Mutations at the interface of a nanobody with an ABM domain-containing protein

The target, an ABM domain-containing protein from Pseudomonadota, was represented by this sequence: MYVVTVEFVIKPSHLVAFLDAILENAESSLKEEPDCVHFDVCQSHEQPTHFFLYELYNSEMAFQEHLESKHYLEFIQTVGDWVESKEVKVWQRC

The starting nanobody (VHH) had this sequence: DVQLVESGGGLVQPGGSLRLSCAASESIFRMGEMAWYRQGPGEQRELVAVIARRGSTDYADSVKGRFTISRDNAKNMVYLLMSNLRPEDTAVYYCNRFASSPWGQGTQVTVSS

Co-folded model of the target and the binder:
Amino acid sequence: MYVVTVEFVIKPSHLVAFLDAILENAESSLKEEPDCVHFDVCQSHEQPTHFFLYELYNSEMAFQEHLESKHYLEFIQTVGDWVESKEVKVWQRC
Amino acid sequence: DVQLVESGGGLVQPGGSLRLSCAASESIFRMGEMAWYRQGPGEQRELVAVIARRGSTDYADSVKGRFTISRDNAKNMVYLLMSNLRPEDTAVYYCNRFASSPWGQGTQVTVSS
Repeated sequence: MYVVTVEFVIKPSHLVAFLDAILENAESSLKEEPDCVHFDVCQSHEQPTHFFLYELYNSEMAFQEHLESKHYLEFIQTVGDWVESKEVKVWQRC
Repeated sequence: DVQLVESGGGLVQPGGSLRLSCAASESIFRMGEMAWYRQGPGEQRELVAVIARRGSTDYADSVKGRFTISRDNAKNMVYLLMSNLRPEDTAVYYCNRFASSPWGQGTQVTVSS
């Protein structure tokens, strides 16, 4: 299985709006993408501006389909100005 | 070696057009999506347009209908065709993968009469 981890650092003034948007994106991903198996959204206890996503896809192709989806592209546009930094890493589940 | 090189900026009159180019390494293109951002004087960087690996696009409302993002995966190039330019489009334009580091130097677009 194809694992994707994402770390976001968000502008403090947009935390509530970002959380709403990322939770909706996670819900849409699980609901509309048959090959999106898991999508966790975590917020740091010590640094509320920091978020960690754990995403699980059946394949790299499935992750590419996620990146092509309307809900993902709309999410990126909605939050794009609120993001201080974003780090994406890909892994193989053993 | 990971590199992002933006080009094609310049001085243009309102109503004019420019085409920006972004050359990126193949490893950057492998992840799929590419985007254009801009940062105006004294402003924060904003997302302008995004394009997925297979060509699906989305745009900021401020540029919708005037700007077109495109990509050539064979050449590892991303483009931004800007039409009907306005003074508020004046900014340094950057291409990027996933809004991630590193950022390139950008290319300056100045729209003034």

The site comprised a largely helical stretch of the target, from Met61 to Asp81, and the loop and strand that follow it as far as Lys86. It offered acidic side chains at Glu65 and Glu68 and a more hydrophobic surface around Tyr72, Leu73 and Ile76. The starting binder met it with all three complementarity-determining regions (CDRs) and part of the framework. Residues were numbered sequentially along each chain, not by an antibody scheme.

All structures and effects on binding described here came from computation, and none from experiment. Every mutation was in the binder, and each design was compared with the template, the best design up to that point.

The first design, p.Arg54His in CDR2, was a predicted loss for binding. Arg54 had formed salt bridges with target Glu65 and Glu68, while also lying against Glu68 and sharing a backbone hydrogen bond with it. The variant could not be placed with confidence. Histidine, shorter and mostly uncharged, was presumably a poor partner for two carboxylates.

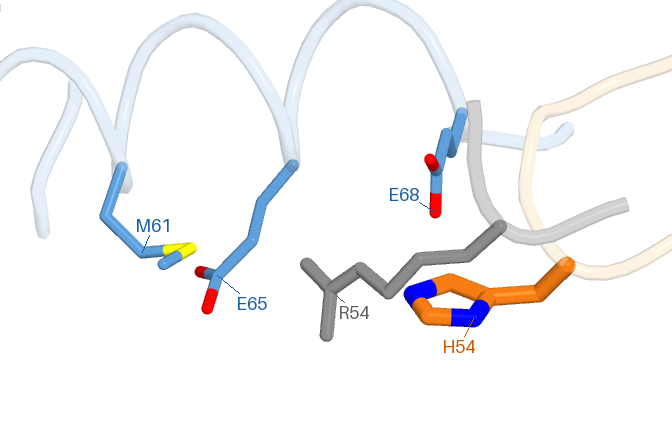
Mutation p.Arg54His near target Met61, Glu65 and Glu68, with the old side chain gray, the new one orange and target residues blue. In every panel, a dashed line is a polar contact in that particular model; the text goes by what most predictions agree on, which may be fewer bonds.

The binder bearing p.Ala52Gly and p.Arg53Ile was predicted to engage the target less tightly than the template. In CDR2, Ala52 had rested on target Glu68 and Arg53 had made a backbone hydrogen bond to it. No reliable complex emerged, and the effects of losing a methyl group and adding a branched side chain could not be separated.

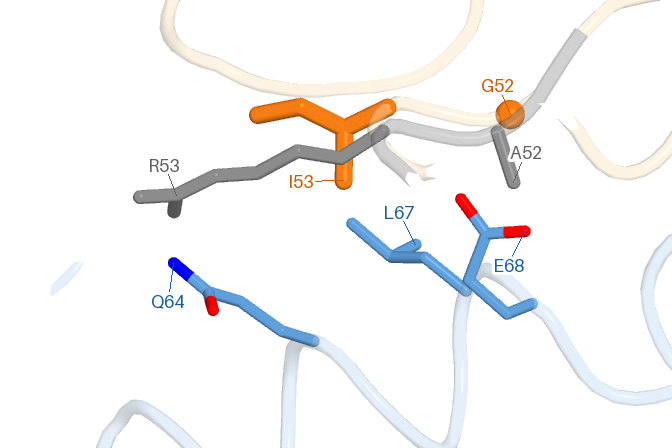
Mutations p.Ala52Gly and p.Arg53Ile near target Gln64, Leu67 and Glu68.

Comparison of p.Ser56Gly with the template gave roughly equivalent predicted binding. Ser56 in CDR2 had hydrogen-bonded to target Glu68, whereas glycine only grazed Glu68 and Leu73. Binder Arg30 gained a backbone hydrogen bond to target Gln64, so the serine's bond was apparently dispensable or compensated. The starting sequence remained the template.

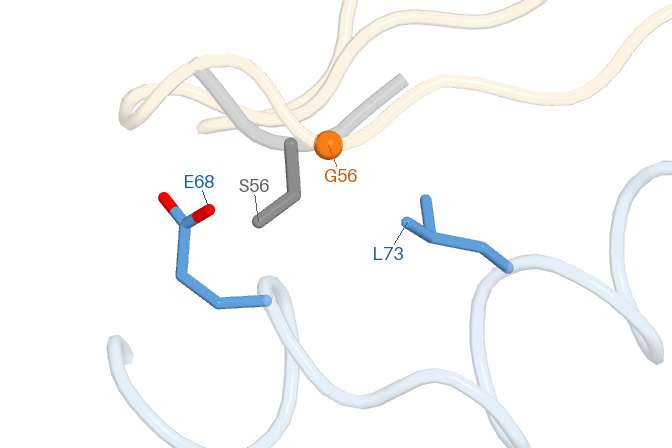
Mutation p.Ser56Gly beside target Glu68 and Leu73.

Against the template, the variant with p.Ser56Leu and p.Phe98Ile won on predicted affinity. Leu56 exchanged the hydrogen bond to target Glu68 for packing against Lys70 and Leu73. In CDR3, Phe98 had lain against target Lys86, whereas Ile98 met Ile76. Binder Val50 also reached target Gln77 and binder Asp58 reached Leu73, although Asp58 now approached the like-charged Glu74 and binder Leu47 left Gly80. Better hydrophobic matching was a plausible cause, but neither mutation could be credited alone. Both entered the template.

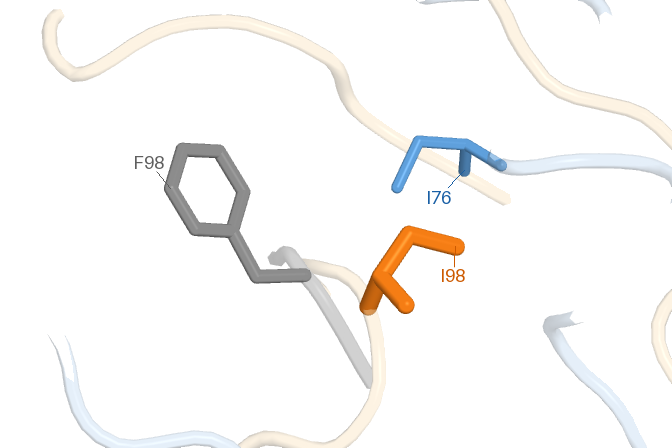
Mutation p.Phe98Ile beside target Ile76, with the old binder superposed on the new pose.

When p.Arg54Trp and p.Leu56Phe were assessed together, the variant was predicted to bind far less strongly than the template. Two aromatic rings replaced the arginine that paired with target Glu65 and Glu68 and the leucine that covered Lys70 and Leu73. The model gave no dependable pose; lost charge, added bulk or both could have been responsible.

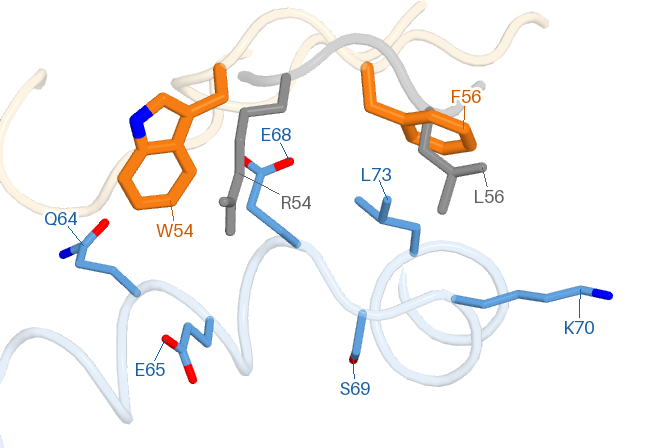
Mutations p.Arg54Trp and p.Leu56Phe near target Glu65, Glu68, Lys70 and Leu73.

In CDR3, p.Ala99Gly was a large predicted gain for binding. Ala99 had touched target Val83, whereas Gly99 formed a main-chain to main-chain hydrogen bond with Lys86, and the neighbouring Ile98 extended its contacts to target Gly80 and Val83. Removing the methyl group probably let the loop settle closer to the target strand. This design became the template.

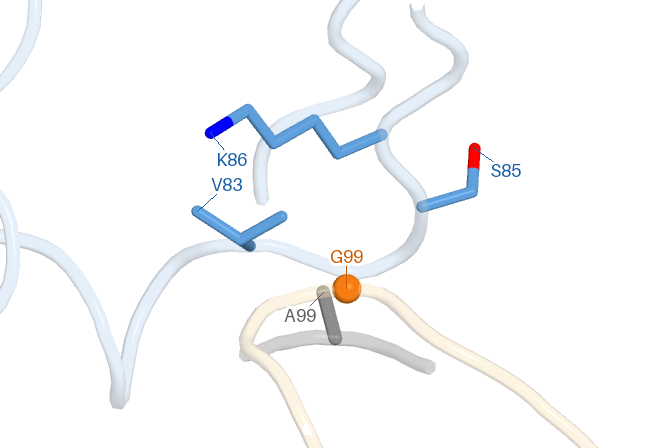
Mutation p.Ala99Gly beside target Val83, Ser85 and Lys86.

The binder bearing p.Arg53Pro was expected to engage the target far less tightly than the template. The backbone hydrogen bond from position 53 to target Glu68 disappeared, and proline scarcely reached that residue. Binder Glu33 gained packing on target Tyr72 and a salt bridge with Lys86, and binder Asp58 moved clear of Glu74, but these did not compensate. Proline has no amide hydrogen to donate and restricts the backbone, which this version of CDR2 seemingly could not accommodate.

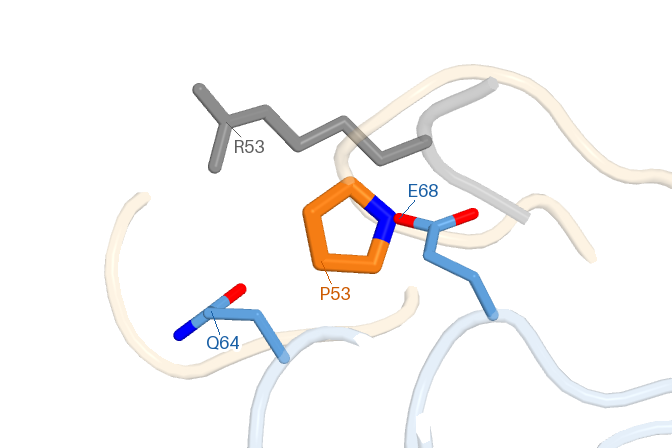
Mutation p.Arg53Pro near target Gln64 and Glu68.

For p.Asp58Asn versus the template, predicted binding was about equivalent. Asp58 in CDR2 had lain against target Leu73 and Gln77, close to the negative charge of Glu74. The neutral amide removed that repulsion but retained only Gln77, and binder Val50 lost its own contact with Gln77. These effects may have cancelled, and the template was unchanged.

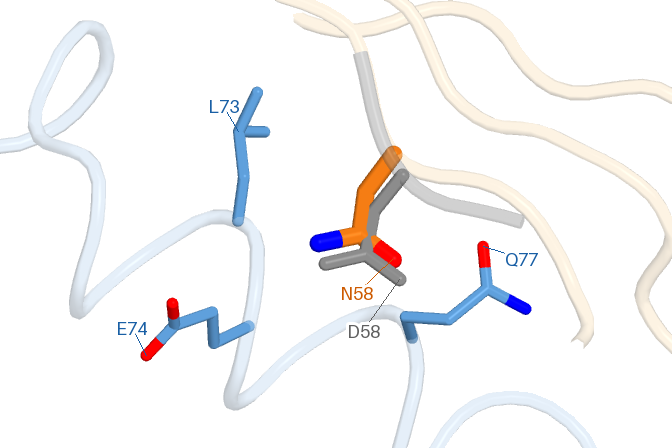
Mutation p.Asp58Asn beside target Leu73, Glu74 and Gln77.

Against the template, the variant combining p.Arg53Pro and p.Asp58Asn lost on predicted affinity. Asn58 touched both target Leu73 and Gln77, and binder Glu33 again added contacts with Tyr72 and Lys86, but Pro53 still forfeited the hydrogen bond to Glu68. The deficit was smaller than with proline alone, suggesting that asparagine softened it.

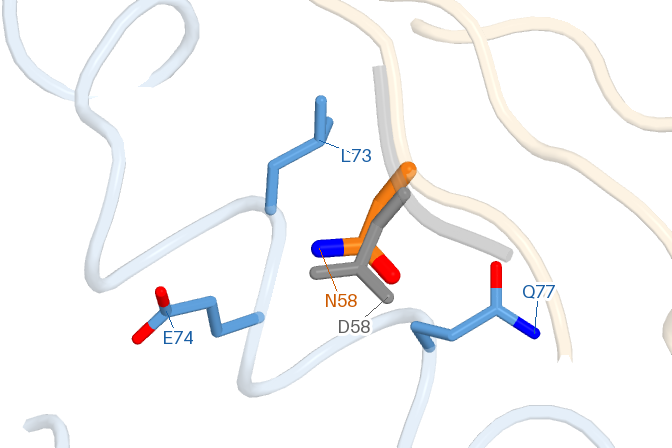
Mutation p.Asp58Asn, in the design also carrying p.Arg53Pro, beside target Leu73, Glu74 and Gln77.

With p.Arg53Leu and p.Ile98Phe, the variant was computed to bind far less strongly than the template. Arg53 had supplied a backbone hydrogen bond to target Glu68, and Ile98 had fitted against Ile76, Gly80 and Val83. No trustworthy complex was obtained. The restored ring may have fitted that hydrophobic patch poorly, although the leucine could equally have contributed.

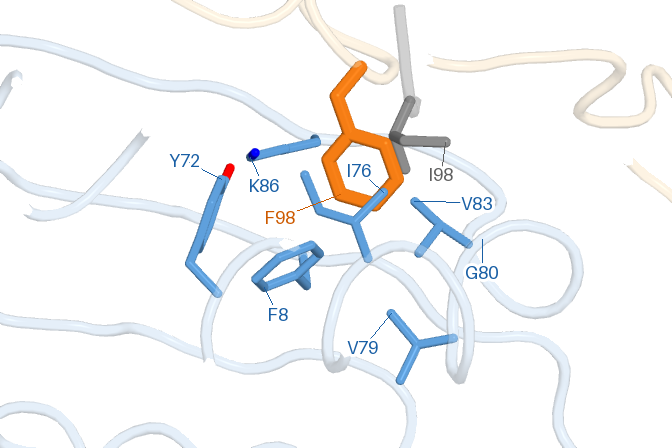
Mutation p.Ile98Phe, in the design also carrying p.Arg53Leu, near target Ile76, Gly80, Val83 and Lys86.

In CDR1, p.Glu33Tyr was a large predicted loss for binding. Glu33 had hydrogen-bonded to target Tyr72, and the tyrosine variant had no well-defined pose. A compact, charged hydrogen-bond acceptor appeared to suit this position better than a bulky phenol.

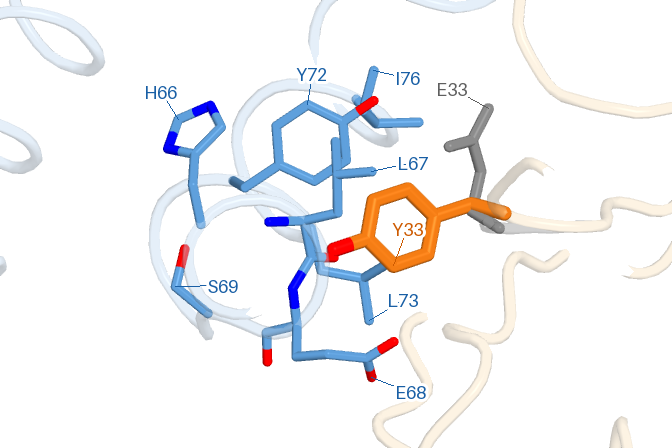
Mutation p.Glu33Tyr near target Leu67, Tyr72, Leu73 and Ile76, with the variant superposed on the earlier design's pose.

The binder bearing p.Glu33Leu and p.Tyr59Asp was predicted to engage the target far less tightly than the template. Leucine could not reproduce the hydrogen bond from Glu33 to target Tyr72, while Tyr59 in CDR2 had only brushed Gln77. The placement was again uncertain. The result was consistent with a need for glutamate at 33, though an effect of Asp59 was not excluded.

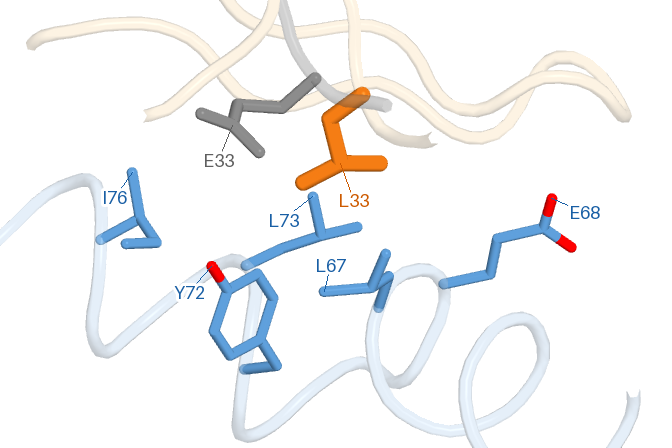
Mutation p.Glu33Leu, in the design also carrying p.Tyr59Asp, near target Tyr72, Leu73 and Ile76.

Comparison of the pair p.Arg54Asn and p.Gly99Glu with the template gave far weaker predicted binding. One mutation removed the charge facing target Glu65 and Glu68; the other added a side chain where glycine had bonded to the main chain of Lys86. With no credible pose, the loss could not be apportioned between these two ends of the interface.

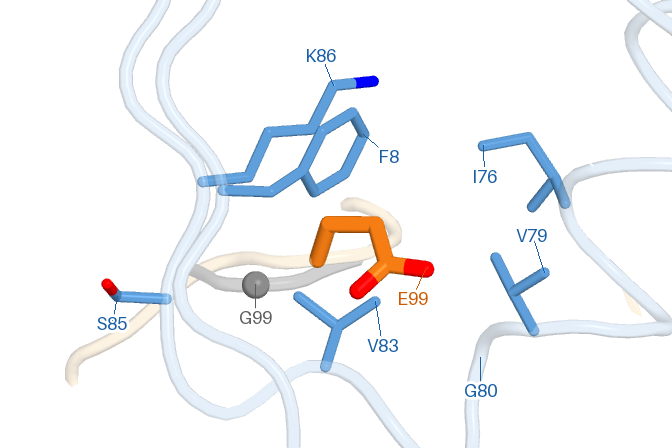
Mutation p.Gly99Glu near target Val83, Ser85 and Lys86, with the variant superposed on the earlier design's pose.

Against the template, the single p.Leu56Phe variant lost heavily on predicted affinity. Leu56 had rested on target Lys70 and Leu73, but with phenylalanine the binder could not be reliably positioned. Since glycine, serine and leucine had all been accommodated here, the rigid ring was probably too bulky. It might also have sufficed to spoil the earlier design containing Trp54.

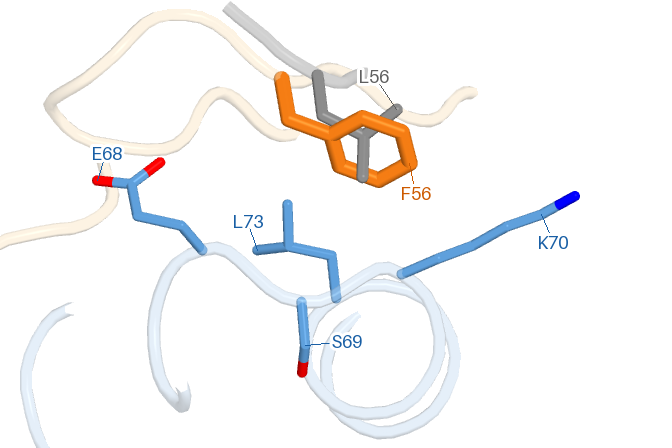
Mutation p.Leu56Phe near target Glu68, Ser69, Lys70 and Leu73.

On assessment of p.Ile98Pro, the variant was predicted to bind far less strongly than the template. Of the three target residues contacted by Ile98, proline kept Ile76 but lost Gly80 and Val83, despite binder Glu33 gaining contacts with Tyr72 and Lys86. The short ring probably underfilled the patch and may have constrained CDR3.

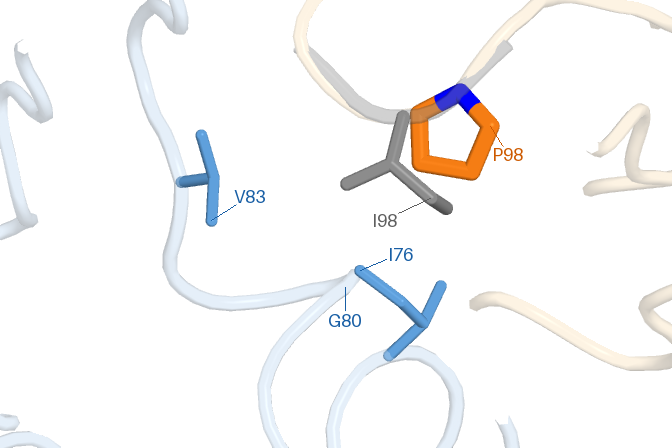
Mutation p.Ile98Pro beside target Ile76, Gly80 and Val83.

Together, p.Val50Ala and p.Arg54Ser were a large predicted loss for binding. Val50 in CDR2 had packed against target Leu73 and Gln77, and Arg54 had bridged Glu65 and Glu68. Both side chains were shortened, and no convincing complex resulted. Neither was isolated, although the outcome matched the losses seen with the other replacements of Arg54.

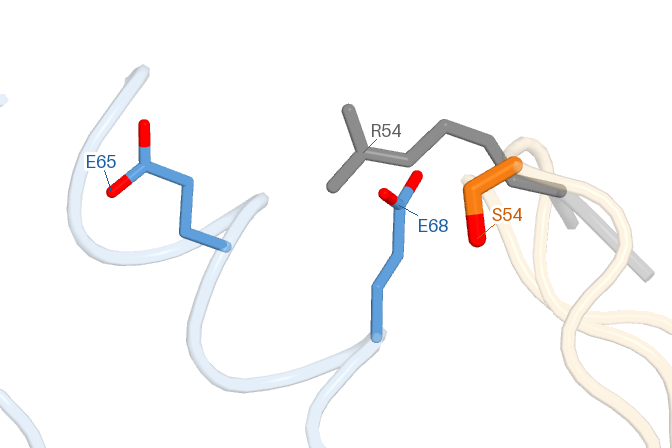
Mutation p.Arg54Ser, in the design also carrying p.Val50Ala, near target Glu65 and Glu68.

The binder bearing p.Arg53Lys and p.Asp58His was modelled as engaging the target far less tightly than the template. Lys53 preserved the backbone hydrogen bond to target Glu68, and His58 kept Leu73 and Gln77 while packing against Glu74, which aspartate had faced with a like charge. Binder Arg54 lost its salt bridge to Glu68, but the contacts did not readily explain so large a decline.

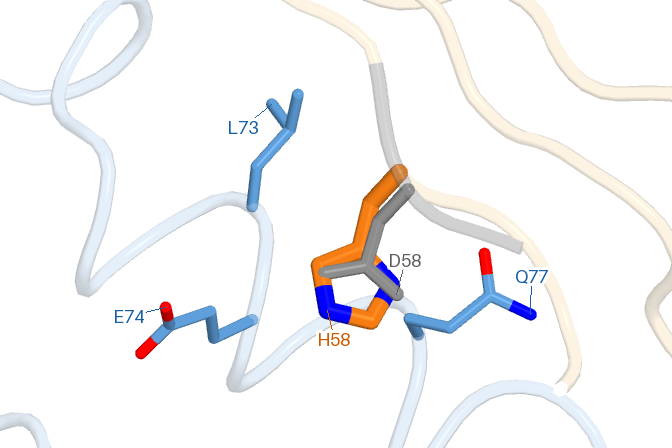
Mutation p.Asp58His, in the design also carrying p.Arg53Lys, beside target Leu73, Glu74 and Gln77.

For p.Leu56Ala with p.Asp58Asn versus the template, predicted binding was stronger. Ala56 gave up target Lys70 and Leu73 but lay against Glu68 and made a backbone hydrogen bond to it. Asn58 retained Leu73 and Gln77 without the repulsion from Glu74. Binder Glu33 added packing on Tyr72 and a salt bridge with Lys86, and Leu47 a backbone hydrogen bond to Gln77, while Val50 lost Gln77 and Ile98 lost Gly80. Because Asn58 alone had been neutral, the gain probably required alanine, alone or in combination. Both mutations were carried forward.

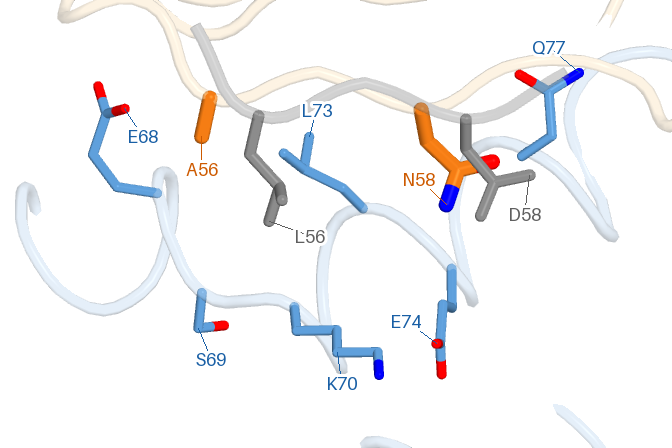
Mutations p.Leu56Ala and p.Asp58Asn near target Glu68, Lys70, Leu73, Glu74 and Gln77.

Against this new template, the p.Arg53Pro variant won on predicted affinity. Proline again gave up the backbone hydrogen bond to target Glu68, but now packed against Leu67, while binder Gly55 gained a backbone hydrogen bond to Glu68 and Arg54 reached Gln64. This design differed from the earlier Pro53 and Asn58 variant only in having alanine rather than leucine at 56. The smaller residue therefore seemed to permit a loop arrangement that replaced the lost bond. Proline was retained.

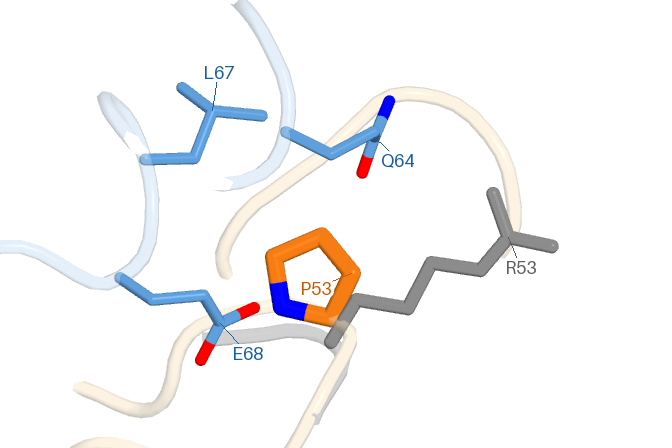
Mutation p.Arg53Pro beside target Gln64, Leu67 and Glu68.

This last design was the best overall, with a confidently modelled interface and far stronger predicted binding than the start. It carried p.Arg53Pro, p.Ser56Ala, p.Asp58Asn, p.Phe98Ile and p.Ala99Gly, giving the sequence: DVQLVESGGGLVQPGGSLRLSCAASESIFRMGEMAWYRQGPGEQRELVAVIAPRGATNYADSVKGRFTISRDNAKNMVYLLMSNLRPEDTAVYYCNRIGSSPWGQGTQVTVSS

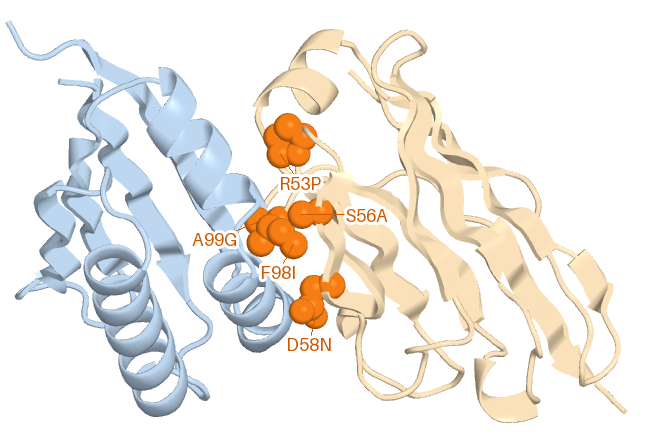
The final complex, with the target pale blue, the binder pale orange and side chains differing from the start as orange spheres.

Overall, the predictions favoured a binder whose CDR2 closely surrounded target Glu68, with backbone hydrogen bonds from positions 54 to 56 and the long, positive Arg54 reaching Glu65. They favoured a small alanine at 56, and proline at 53 only in its company. Along the helix, Val50 and Ala52 supplied compact hydrophobic contacts with target Leu73, the neutral Asn58 avoided a like charge near Glu74, and framework Leu47 made backbone hydrogen bonds to Gln77 and Asp81. Glu33 provided an acidic partner for target Tyr72 and Lys86. In CDR3, the preference was for a branched aliphatic residue at 98 against target Ile76 and Val83, followed by glycine for main-chain pairing with Lys86. The predictions argued against aromatic bulk at 33 or 56, proline at 98 and replacement of Arg54, and showed that a mutation disfavoured in one loop context could be favoured in another.